The target was the PsbP C-terminal domain-containing protein from Paenibacillus.

Target sequence: MLKKLLPILLIMVMITGCNESRDTTKYEDANFGITFNYPDHWVVTEKYGAPLWLIVSTTDYKPAEGLKGPGVMLFGFKPKDMELVNKWLGDAQTNYNNGAELTKSKASLGELESIKYETEVFEEEGSKGKAIYYVIEEPEMSFMVQFPYSVDEVHKEDMKRIEDILQSIKFTKD

Starting binder: MEEEVLRIARSSDNADEVARRLFRFSRSSGFDLDSIAETLKNSGFDDAEVALIYGIALRIYFFASRQ

All structures and effects on binding described here came from computation, not measurement.

## Design 1: F62W

Swapping binder F62 for tryptophan left computed binding about level. On helix 4, F62 had rested against target L67, P148 and Y149. The larger indole kept L67 and P148, gave up Y149, reached target G71 and M73, and hydrogen-bonded to the backbone of target G69. The gains and the loss may have cancelled out. The starting binder remained the working design.

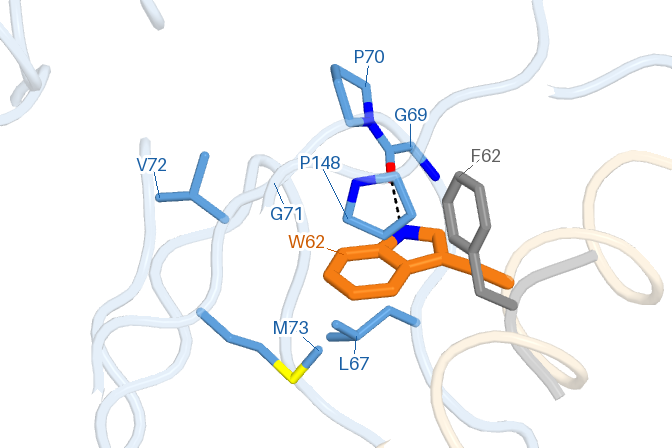
F62W beside target L67, G69, G71, M73 and P148, with the old side chain gray, the new one orange and target residues blue. In every panel, a dashed line is a polar contact in that particular model; the description keeps to bonds found in a majority of the models.

## Design 2: D32G and F62L

With D32G and F62L together, computed binding went down. Glycine in the binder loop lost most of the contact D32 had made with target P63, while L62 reached target L67 and P148 but not Y149. Binder I60 also lost touch with target E124. Both swaps removed contact surface, so either could have been responsible, and neither was kept.

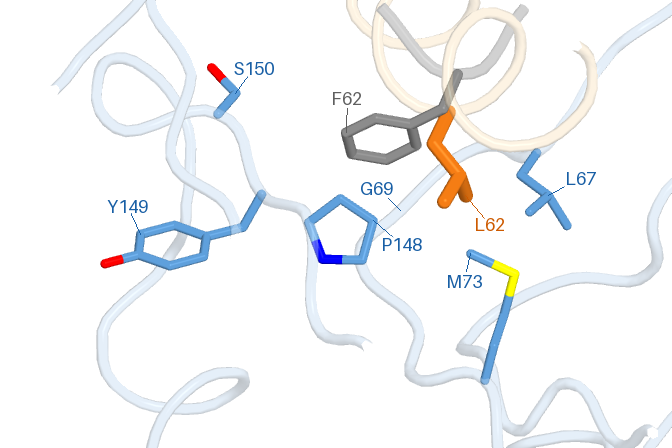
F62L among target L67, P148 and Y149.

## Design 3: I60R

The calculation disfavored I60R. On helix 4, I60 had lain against target E124 and E125. Arginine formed a salt bridge with E124 but left E125. A positive charge looks well suited to two glutamates, yet isoleucine's fit against both was apparently worth more, and I60 stayed.

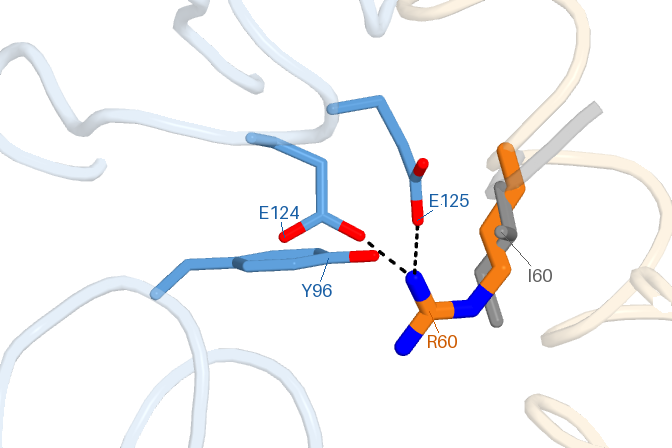
I60R next to target Y96, E124 and E125.

## Design 4: D16E and R66V

Predicted affinity was lower with D16E and R66V, and both were dropped. On helix 2, D16 had hydrogen-bonded to target N95 while sitting near the like charge of target D91. On helix 4, R66 had made a salt bridge with target E153. Valine cannot form that bridge, a plausible cost, but the modelled complex was too uncertain to show what either new side chain did.

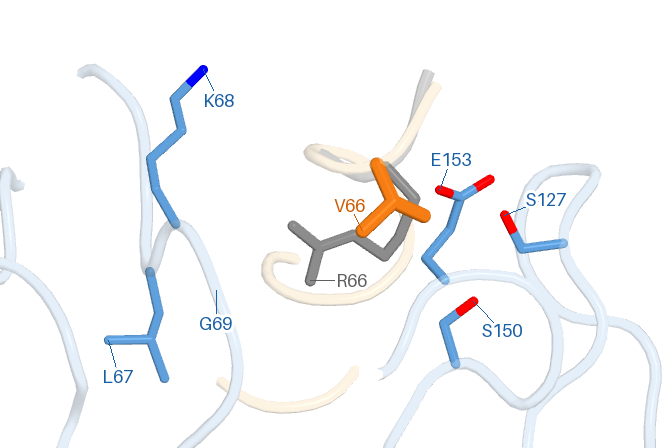
R66V with target K68, S127, S150 and E153.

## Design 5: Q67N

Q67N, at the binder's C-terminus, was predicted to boost binding. Glutamine had hydrogen-bonded to the backbone of target E125, whereas the shorter asparagine only grazed target E125 and S127 in this model. Elsewhere, binder R59 gained a hydrogen bond to target Y96. The contacts at the swapped position did not explain the improvement. This became the working design.

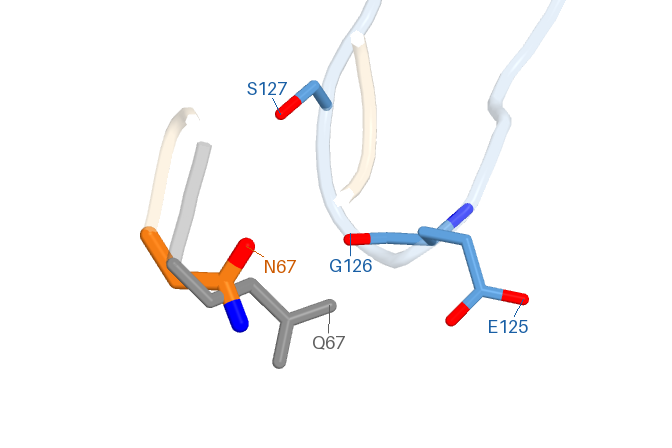
Q67N beside target E125, G126 and S127.

## Design 6: D16N and G55A

Computed binding went up when D16N and G55A were added. D16 had touched target N95, while the neutral N16 lay against target W88 and hydrogen-bonded to it. On helix 4, G55 had scarcely reached target M73 and F75. Alanine settled against F75 and made a backbone hydrogen bond with target Q146. Binder R59 also gained a salt bridge to target E124, although binder D46 came near the like charge of target D81.

The added methyl may have filled a gap and steadied the helix, and removing a charge near target D91 may have helped too. Neither swap was tested alone, and both joined Q67N in the working design.

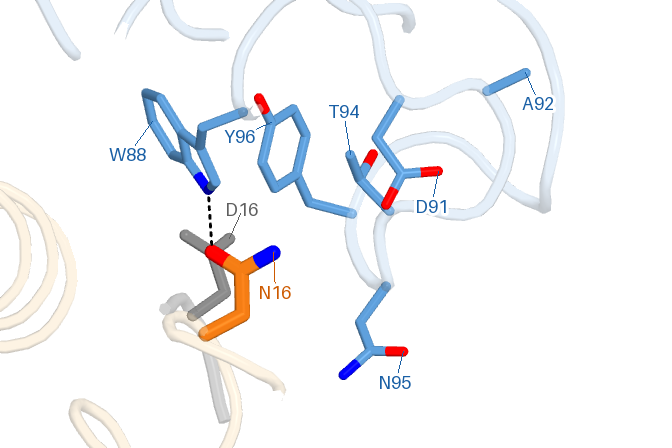
D16N near target W88, D91 and N95.

## Design 7: L52I

L52I lowered predicted affinity and was not kept. On helix 4, leucine had nestled against target L84 and W88. Isoleucine retained both and added target F77 and V85, while binder S65 lost contact with target K68. Touching more residues was no advantage here, perhaps because a β-branched side chain sits less comfortably in a helix.

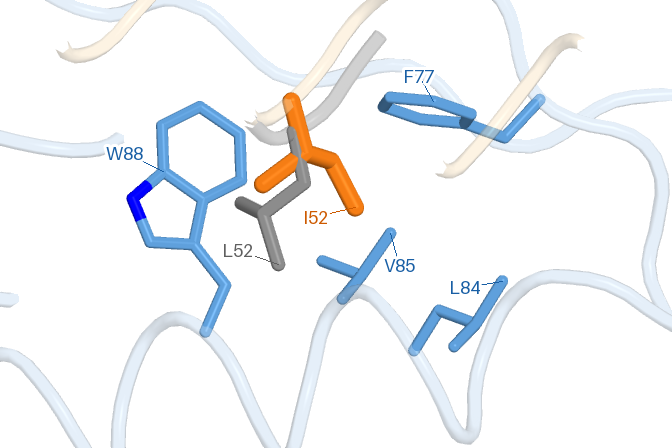
L52I among target F77, L84, V85 and W88.

## Design 8: V50T

The calculation was essentially indifferent to V50T. V50, on helix 4, had no consistent partner on the target. The similarly shaped but more polar threonine met target W53, while binder S65 slipped away from target K68. The position seemed peripheral, and the working design kept valine.

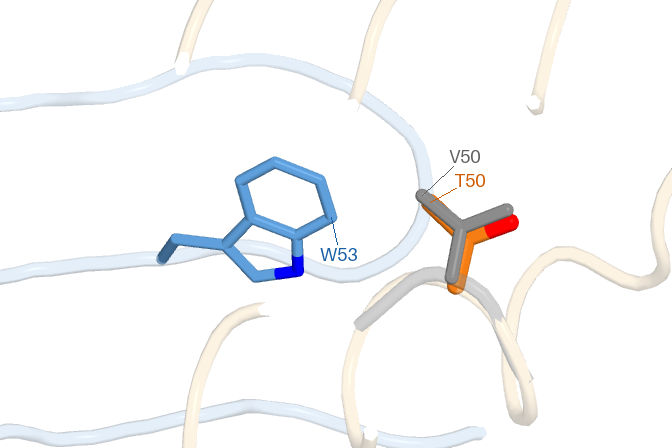
V50T next to target W53.

## Design 9: F62M

F62M sent computed binding sharply down. Methionine still touched target L67 and P148 but missed Y149, as leucine had. Farther away, the hydrogen bond from binder N16 to target W88 disappeared, as did the contact of binder A48 with target F77. Tryptophan had also missed Y149 without a penalty, so the likelier cause was the loss of a broad, rigid aromatic ring. F62 stayed.

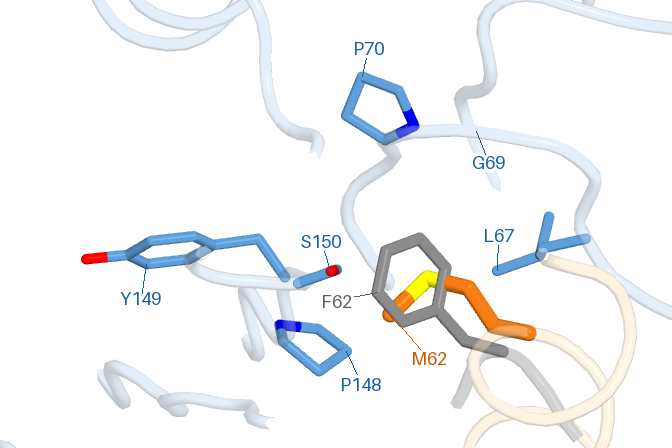
F62M with target L67, P148 and Y149.

## Design 10: A48G and Y54V

Together, A48G and Y54V were predicted to diminish binding. A48 had sat against target F77 and D81, whereas glycine only skimmed target P51 and L84. V54 preserved the tyrosine's contact with target W53 but had no hydroxyl to bond with target Y61. Both new residues are also poorer helix formers, which may have loosened helix 4. Neither was carried forward.

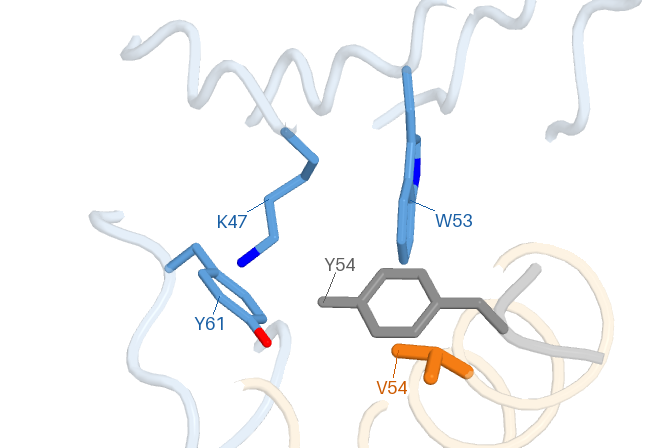
Y54V beside target K47, W53 and Y61.

## Design 11: D32S and S65D

The calculation strongly disfavored D32S with S65D, and the working design stood. D32 had met target P63 and A64, but serine kept only a faint contact with the latter. Near the end of helix 4, D65 gained a salt bridge to target K68 and lost the hydrogen bond S65 had made to the backbone of target L67. An exposed charge pair may have been a poor trade for that bond, though the weakened loop contact could also have mattered.

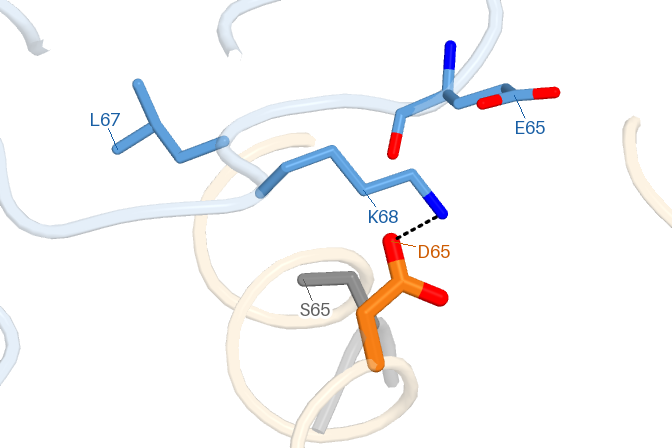
S65D near target E65, L67 and K68.

## Design 12: Y54N and L58F

Predicted affinity was much lower with Y54N and L58F, both on helix 4. N54 stayed against target W53 but lost the hydrogen bond to target Y61. L58 had fitted among target I55, Y61 and M73, and phenylalanine exchanged Y61 for target L67. Both positions thus let go of the same tyrosine, which might account for the large drop. The pair was discarded.

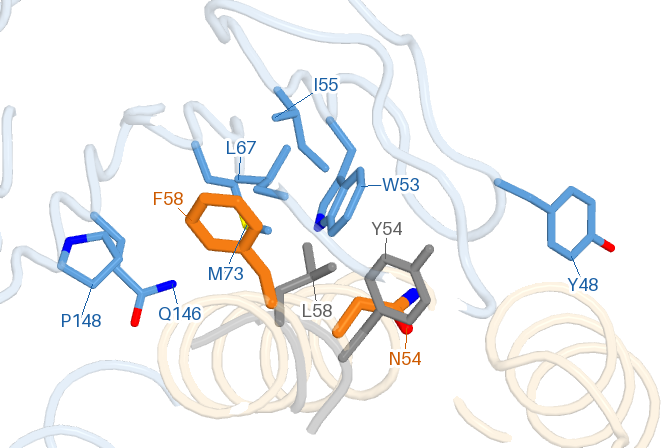
L58F and Y54N with target W53, I55, L67 and M73.

## Design 13: A48K and F62Y

Combining A48K with F62Y brought computed binding down. K48 formed a salt bridge with target D81 and touched target L84, but gave up alanine's contact with target F77. Y62 hydrogen-bonded to the backbone of target S150 and kept target L67 and Y149, but lost P148. Each swap gained a polar bond at the expense of a nonpolar partner, seemingly a poor exchange overall, and neither was kept.

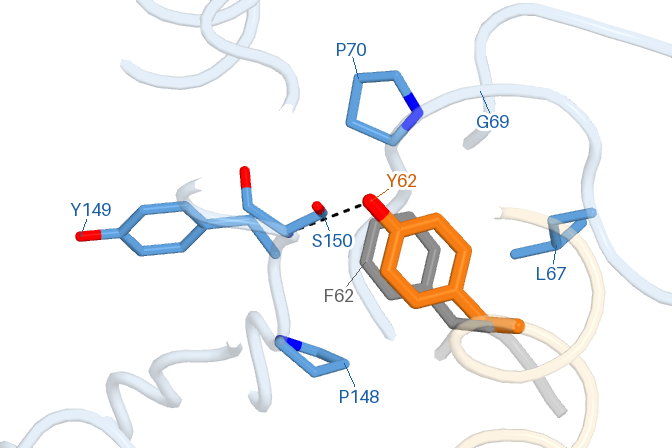
F62Y among target L67, P148, Y149 and S150.

## Design 14: D34F and A48I

D34F and A48I were predicted to diminish binding greatly. On helix 3, D34 had formed a salt bridge with target K47 and touched target P63, while phenylalanine merely leaned on K47. I48 met target L84 in place of F77 and D81. The missing charge pair, the added bulk near the start of helix 4, or both could have been responsible. The working design was unchanged.

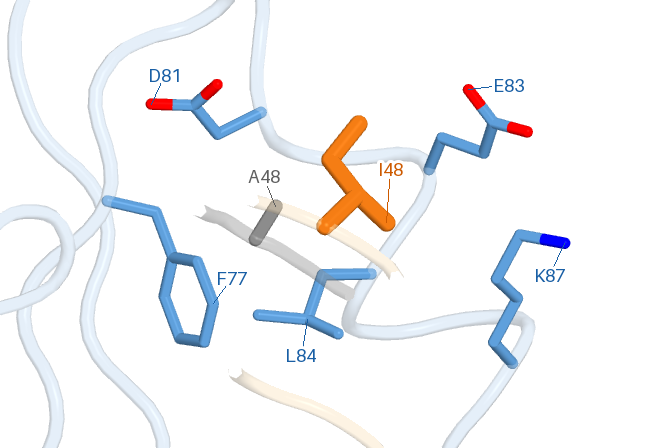
A48I beside target F77, D81 and L84.

## Design 15: D32V and F62M

Computed binding fell steeply with D32V and F62M, and both were set aside. V32 preserved the loop's contacts with target P63 and A64, but M62 held only target P148, losing L67 and Y149. Since F62M alone had already caused a large drop, it probably sufficed here too, leaving the effect of D32V unresolved.

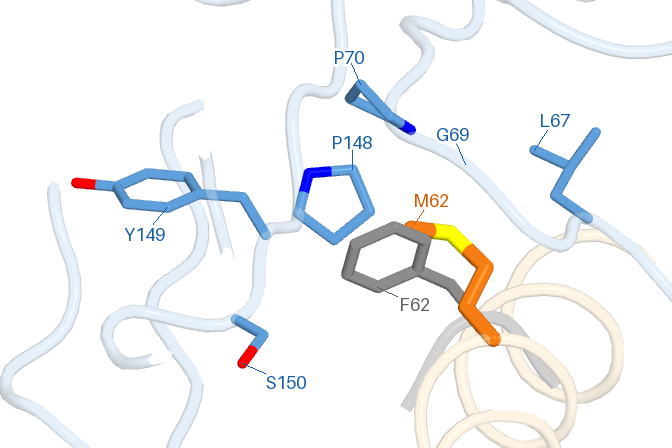
F62M near target L67, G69, P148 and Y149.

## Design 16: F63Y

F63Y made predicted affinity far lower. On helix 4, F63 had been enclosed by target F122, E124, S127, G129, P148 and Y149, with a backbone hydrogen bond to S127. Tyrosine bonded to E124 and reached target S150, but lost S127 and G129. The pocket probably could not take a hydroxyl without shifting the binder, consistent with binder A48 losing target F77 at the far end of the helix. F63 was retained.

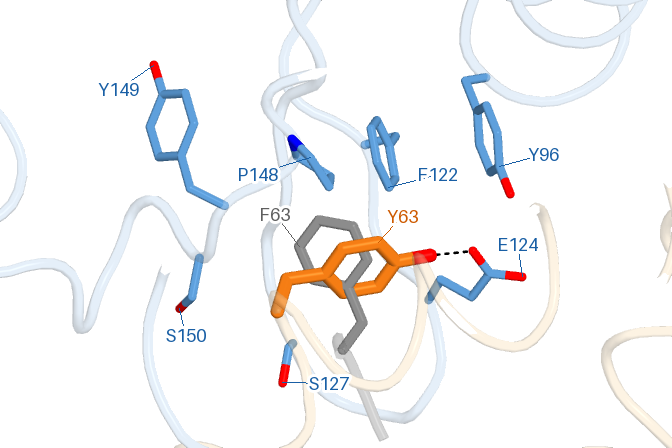
F63Y among target F122, E124, S127, P148 and Y149.

## Design 17: N16M and A48Y

N16M with A48Y was heavily disfavored by the calculation. M16 lay against target N95 and Y96, abandoning the hydrogen bond to target W88. Y48 kept target F77 and D81 and added P51 and L84, but binder A51 and L52 lost their contacts with F77 and L84, respectively. The large ring may have displaced its neighbors, though its effect could not be separated from that of M16. Neither swap was kept.

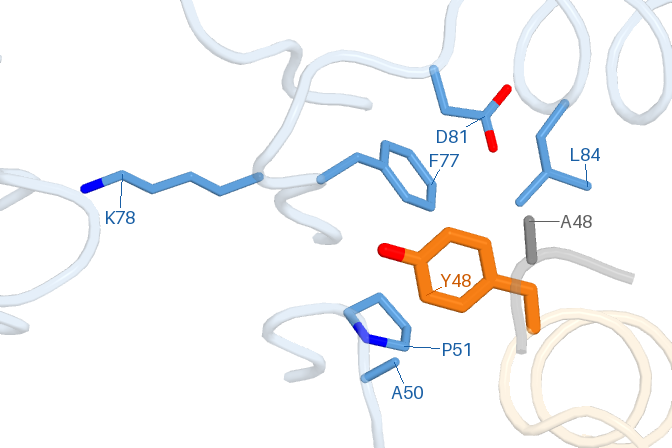
A48Y with target P51, F77, D81 and L84.

## The best design and what the predictions favored

Design 6 was the best overall, carrying D16N, G55A and Q67N. Its predicted affinity was far higher than the starting binder's, and its interface was modelled with confidence.

Final binder: MEEEVLRIARSSDNANEVARRLFRFSRSSGFDLDSIAETLKNSGFDDAEVALIYAIALRIYFFASRN

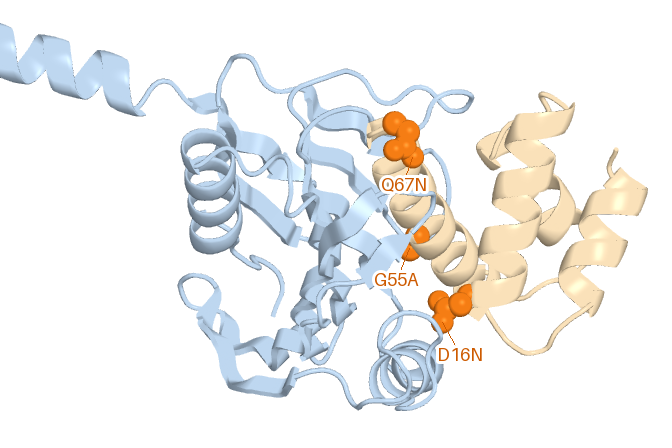
The final complex, with the target pale blue, the binder pale orange and the side chains of N16, A55 and N67 as orange spheres.

The predictions favored a binder that laid helix 4 along the target's nonpolar surface. The clearest preferences were phenylalanine at binder position 63, enclosed by target F122, P148 and Y149, and phenylalanine or tryptophan at 62, against target L67 and P148. Single swaps also supported leucine at 52 and isoleucine at 60.

Evidence from paired swaps was less direct. It favored alanine at binder positions 48 and 55, facing target F77 and F75, and binder Y54 and L58 against target Y61. Around this core, the preferred design had hydrogen bonds from N16 to target W88 and from S65 to the backbone of target L67, with salt bridges from D34 to target K47, R59 to target E124 and R66 to target E153. Asparagine was preferred at 67, where the final model did show a hydrogen bond to the backbone of target E125.

The calculations argued against methionine at binder position 62 and a hydroxyl on the ring at 63, and more tentatively against extra bulk at 48 or 58. They also discouraged trading an existing fit for a new salt bridge, as happened at binder positions 48, 60 and 65.